# Designing a minibinder against signal peptidase I

The target is signal peptidase I from Actinomycetota.

Target sequence: MSKFGRFGLVAVAGESMEPTFLNGDWLLVIWGAALKATNAVVIEREDRPGVFLVKRITRIENGKYWVEGDNKNRSTDSRTWGTLDEKEIVARVILRVRKGR

Starting binder sequence: SNNRSSMRVDDDSEIIAAASENHVAVAYYDDDEREIIVILVEVDDDDLTGEYRRVDLGGSLDGATVTLYYDPDTDTFVLDVLTDNGLYRYVF

Every structure and binding outcome here is a computed prediction, and nothing has been measured.

## The third strand and the binder's loops

What happens when the binder changes D to S at position 11, Y to G at position 28 and D to A at position 31? The combination is predicted to be strongly deleterious, so the starting design remains the incumbent, the best so far and the basis for the next design. In it, third-strand Y28 lies against target V97 and R98 and hydrogen-bonds to the V97 backbone. In the binder's loops, D31 forms a salt bridge with target R101, which D11 grazes. The mutant has no reliable bound structure. Losing the ring and the acidic groups may explain this, but their effects cannot be separated.

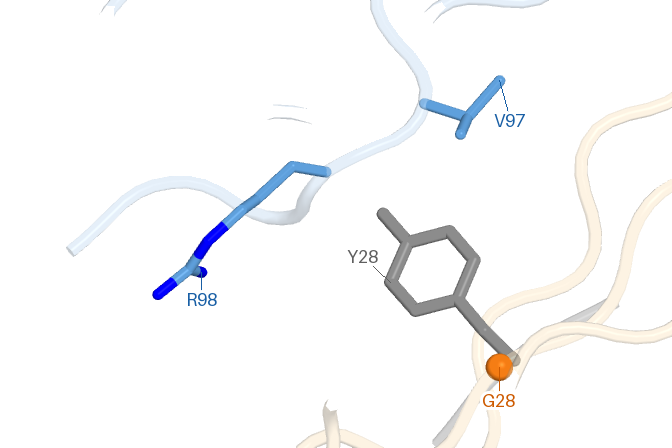
Y to G at position 28, with the old side chain gray, the new residue orange and target V97 and R98 blue. In every panel, a dashed line is a polar contact in that particular model; the description keeps to bonds found in a majority of the models.

How does the binder fare with S to Y at position 20, H to V at position 23 and Y to I at position 28? These mutations are predicted to diminish binding and are dropped. Binder S20, in a loop, and H23, on the third strand, only brush target F7, and the mutant cannot be placed with confidence. Isoleucine lacks tyrosine's reach and hydroxyl, which makes position 28 a plausible but unproven cause.

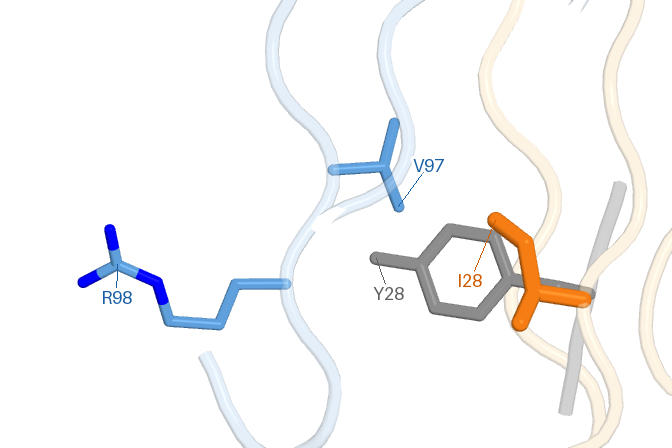
Y to I at position 28, beside target V97 and R98.

What about H to Y at position 23, D to V at position 46 and Y to W at position 52? Predicted binding falls sharply, and the incumbent stays. Its loop residue D46 rests against target K36, H23 grazes target F7, and fifth-strand Y52 has no lasting partner. The mutant finds no dependable pose, perhaps because an acid beside a lysine is lost or because the larger rings fit poorly.

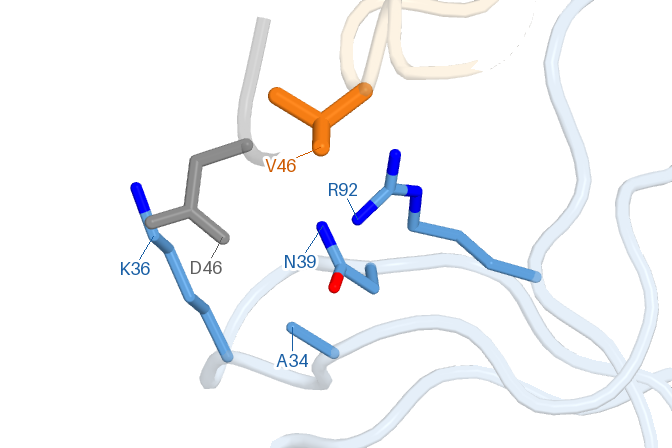
D to V at position 46, laid onto the earlier design's pose near target A34, K36, N39 and R92.

## The second and third strands and the N-terminus

Does A to G at position 17 matter? It is predicted to be neutral and is not kept. On the binder's second strand, A17 sets its methyl group against target F4, whereas glycine only skims F4 and L9. That small hydrophobic contact seems dispensable.

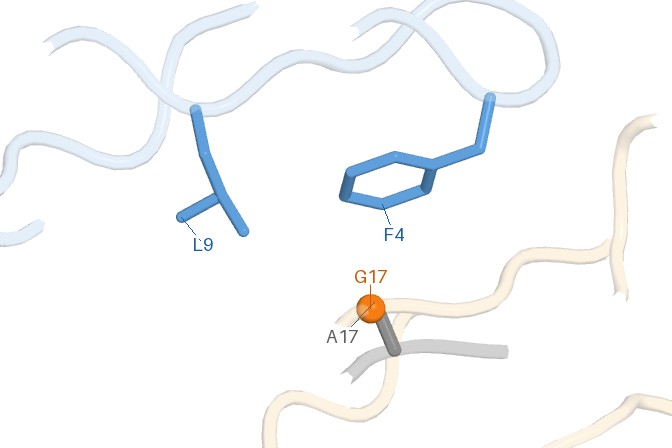
A to G at position 17, beside target F4 and L9.

What does Y to W at position 28 do? The mutation is predicted to be deleterious, so tyrosine stays. Tryptophan still lies against target V97, but loses the hydrogen bond to its backbone and the contact with target R98. Tyrosine's shape and hydroxyl apparently suit this site better than a larger ring system does.

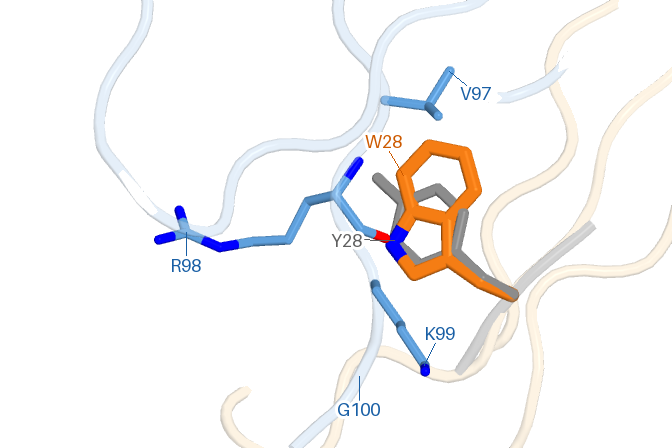
Y to W at position 28, with target V97, R98, K99 and G100.

What follows from I to Y at position 15, V to L at position 24 and Y to Q at position 29? Together they are predicted to diminish binding greatly, and none is retained. Binder I15 reaches from a loop to target L9, W26, V97 and R98. On the third strand, V24 meets target F4, F7 and L28, while Y29 makes no persistent contact. No convincing complex emerges for the mutant. Crowding at position 15 or 24 is one possible cause.

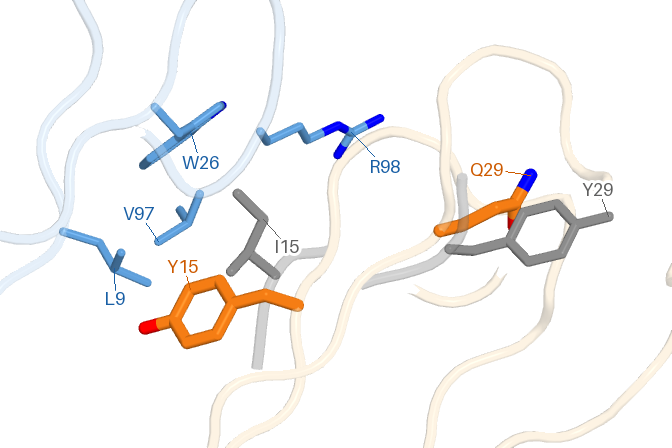
I to Y at position 15 and Y to Q at position 29, with target L9, W26, V97 and R98.

How does N to V at position 2 compare with the incumbent? It is predicted to be strongly deleterious and is discarded. Binder N2, in the N-terminal loop, has no steady hold on the target, yet the mutant lacks a reliable pose. The contacts do not explain this result.

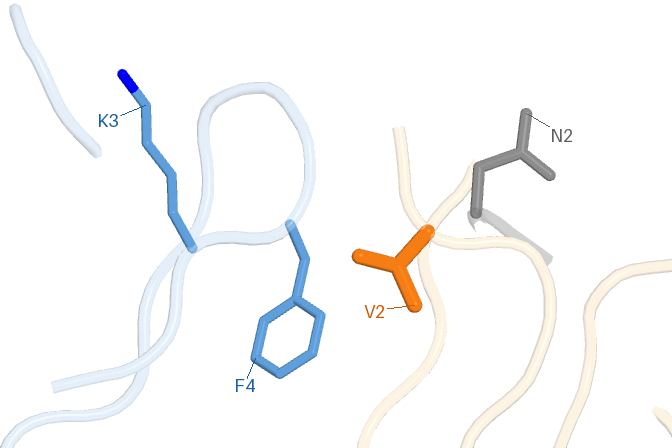
N to V at position 2, near target K3 and F4.

And Y to F at position 29? This design is predicted to diminish binding, leaving the incumbent in place. Binder Y29 has no regular target partner, but without its hydroxyl the bound arrangement becomes uncertain. Again, the contacts offer no reason.

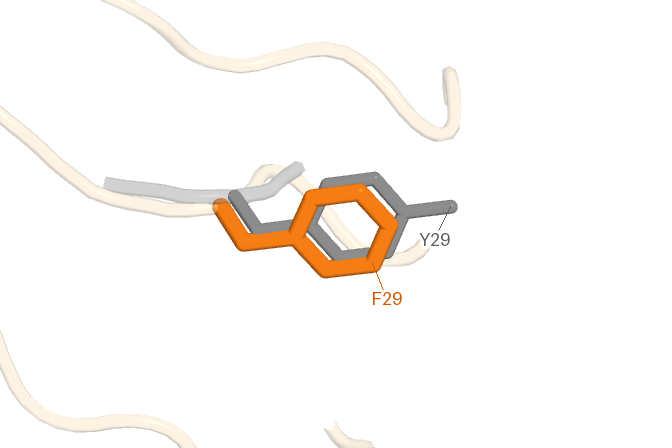
Y to F at position 29, with no target residue close enough to draw.

What does V to L at position 24 do by itself? A large loss of binding is predicted, so valine stays. Binder V24 sits among target F4, F7 and L28, and the leucine variant has no trustworthy pose. Leucine is also hydrophobic, but it is longer and less inclined to form strands, so it may not fit. This mutation could have been enough to undermine the earlier design that contains it.

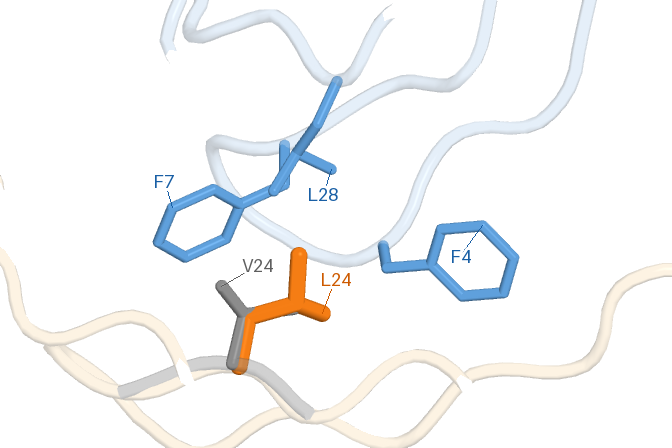
V to L at position 24, among target F4, F7 and L28.

What of V to G at position 24? The change is predicted to be neutral and is not adopted. Glycine keeps only a faint touch on target F7, but binder V26 now meets target F4, and binder V41 meets target F7. It seems that neighbors can make up for a missing side chain here more easily than they can accommodate a longer one.

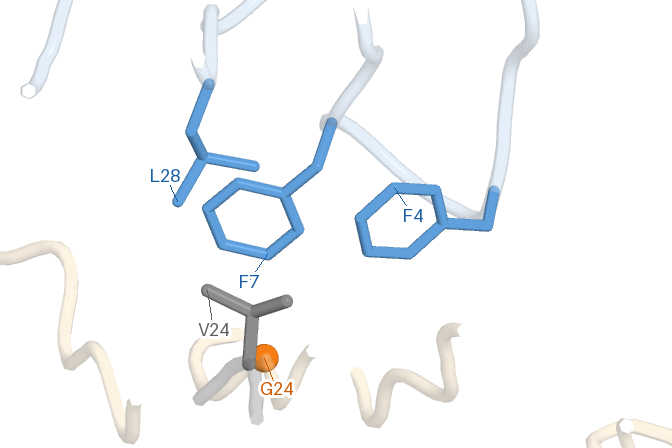
V to G at position 24, among target F4, F7 and L28.

## The fourth and fifth strands

How does the binder respond to V to Y at position 43? The mutation is predicted to be deleterious and is set aside. Fourth-strand V43 lies against target F7 and I30, and tyrosine keeps both while also reaching target R6. The contacts show no obvious loss, although the ring may be an awkward fit. Touching more of the target does not guarantee a better design.

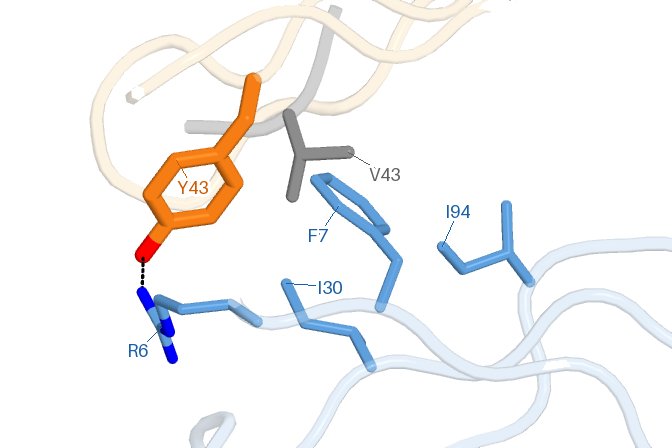
V to Y at position 43, with target R6, F7, I30 and I94.

What is the effect of G to V at position 50? It is predicted to boost binding, and this design becomes the incumbent. On the binder's fifth strand, G50 has no stable contact, whereas valine lightly touches target L95. The gain may come from that hydrophobic contact, from replacing flexible glycine with a residue that favors strands, or from both.

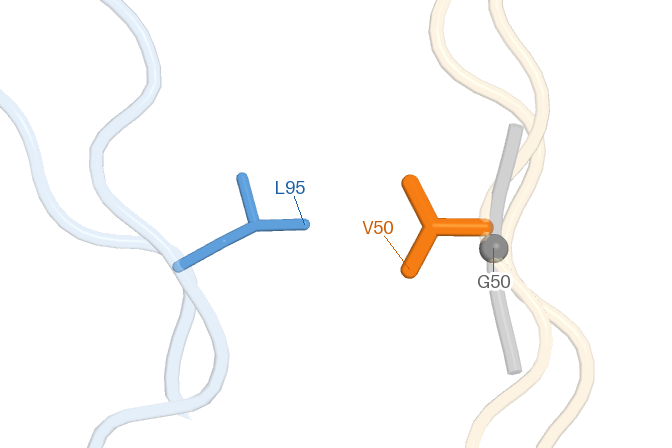
G to V at position 50, beside target L95.

## Across the sheet and its flanking loops

With binder V50 in place, what does I to P at position 15 do? It is predicted to be beneficial and is carried into a new incumbent. Isoleucine contacts target L9, W26, V97 and R98, while proline keeps only W26 and R98, and binder Y28 stops resting on target V97. Elsewhere, binder D11 gains a backbone hydrogen bond to target R101, and binder E14 and A17 settle against target W26 and L9, respectively. Proline restricts the backbone and may hold the loop in a shape that helps its neighbors engage.

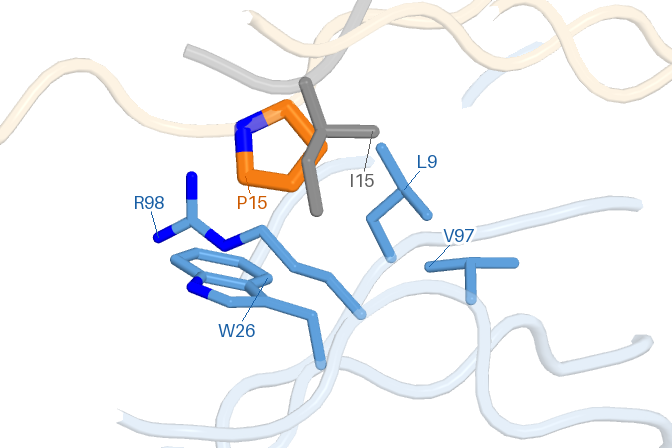
I to P at position 15, with target L9, W26, V97 and R98.

What comes of N to R at position 2, A to L at position 17 and S to D at position 60? Predicted binding is about the same, so the incumbent holds. Binder loop positions 2 and 60 have no steady contacts before or after. Leucine keeps alanine's contacts with target F4 and L9 and adds F7 and G8, while binder D11 loses its backbone hydrogen bond to target R101. The gains and the loss may cancel.

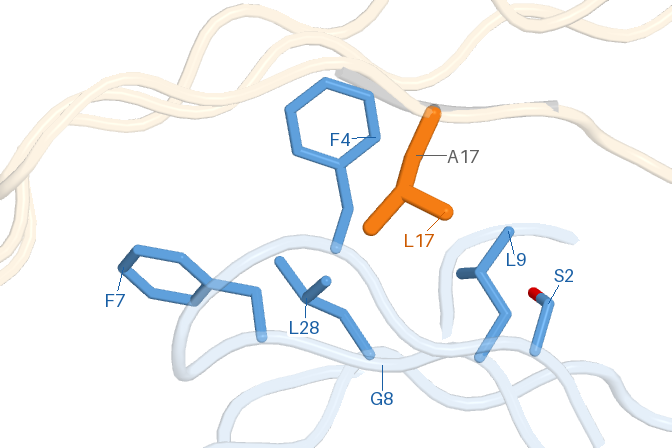
A to L at position 17, with target residues including F4, F7, G8 and L9.

Where does V to F at position 41 lead? It is predicted to diminish binding and is not kept. Fourth-strand V41 touches target L28, and phenylalanine extends to L95 and V97 as well, while binder V43 gains target I94. However, binder A19 parts from target F7, binder V24 parts from target L28, and the salt bridge between binder D46 and target K36 breaks. The ring may act as a wedge, improving its own packing at the expense of other positions.

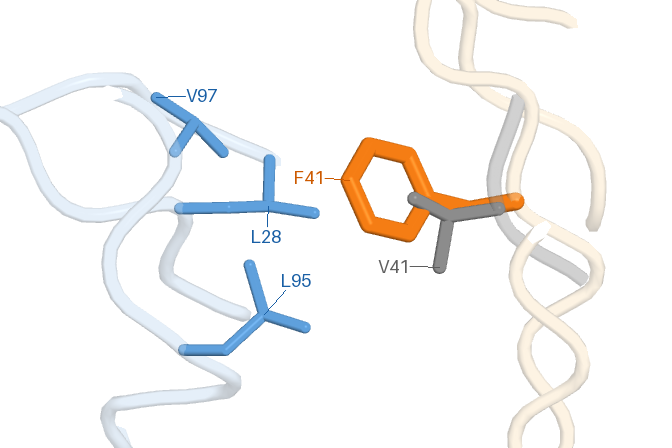
V to F at position 41, beside target L28, L95 and V97.

How do A to G at position 17, D to P at position 31 and L to V at position 48 fare together? They are predicted to boost binding, and all three enter the incumbent. Glycine loosens alanine's contacts with target F4 and L9, proline replaces the salt bridge to target R101 with packing, and valine keeps leucine's fifth-strand contact with target I94. Binder V43 also reaches I94, and binder E21 now lies against target R6 and forms a salt bridge with it. A shift in seating may explain the benefit, but no single mutation can be credited, and G17 alone is predicted to be neutral in the starting design.

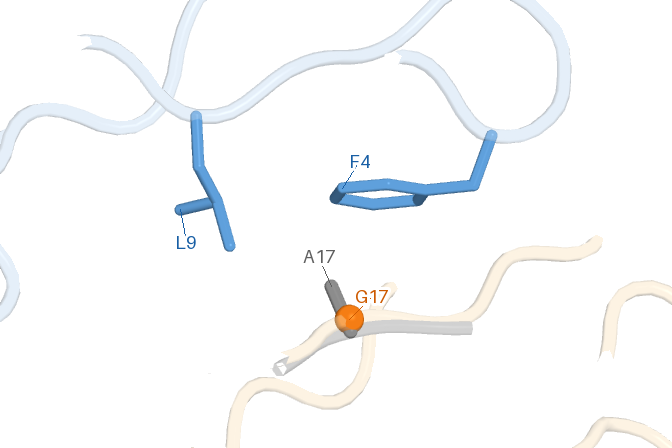
A to G at position 17, shown with target F4 and L9.

Does I to V at position 39 make a difference? It is predicted to be neutral, and isoleucine stays. Fourth-strand I39 presses against target V97, which the shorter valine only grazes. Binder Y28 regains a hydrogen bond to the target V97 backbone that the incumbent lacks, perhaps offsetting the looser packing.

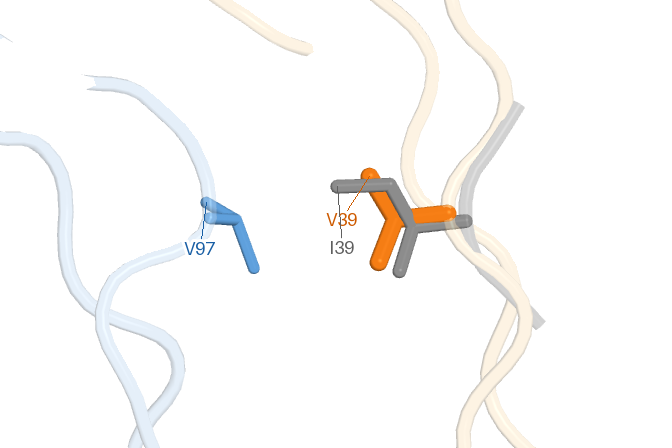
I to V at position 39, beside target V97.

## The interface as a whole

The best design carries P15, G17, P31, V48 and V50. It is predicted to bind far better than the starting design, and its interface is modelled with confidence.

Final sequence: SNNRSSMRVDDDSEPIGAASENHVAVAYYDPDEREIIVILVEVDDDDVTVEYRRVDLGGSLDGATVTLYYDPDTDTFVLDVLTDNGLYRYVF

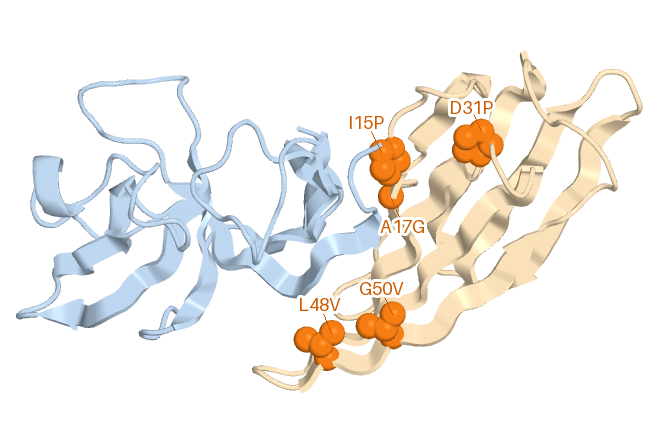
The final complex, with the target pale blue, the binder pale orange and side chains that differ from the start as orange spheres.

The predictions favor a sheet of compact hydrophobic side chains. Binder A19, V24, V26, I39, V41, V43, V48 and V50 cover target F4, F7, L9, L28, I94, L95 and V97. Valine is preferred over glycine at binder position 50, while position 17 appears tolerant of size and position 39 accepts isoleucine or valine.

Around that sheet, the predictions favor proline at binder position 15, against target W26 and R98, and tyrosine at position 28, also against R98. Acidic loop residues complement basic ones, with binder E21 pairing with target R6 and binder D46 with target K36. Binder N22 hydrogen-bonds to target R6, and backbone hydrogen bonds link binder S13 to target R98 and binder D11 and Y29 to target R101. Binder P31 rests against R101 too, so an acid does not seem essential there.

The predictions argue against extra bulk on the sheet, such as leucine at binder position 24, tryptophan at 28, phenylalanine at 41 or tyrosine at 43. They also disfavor valine at position 2 and phenylalanine at 29, so a position with no steady target contact should not be assumed free to change.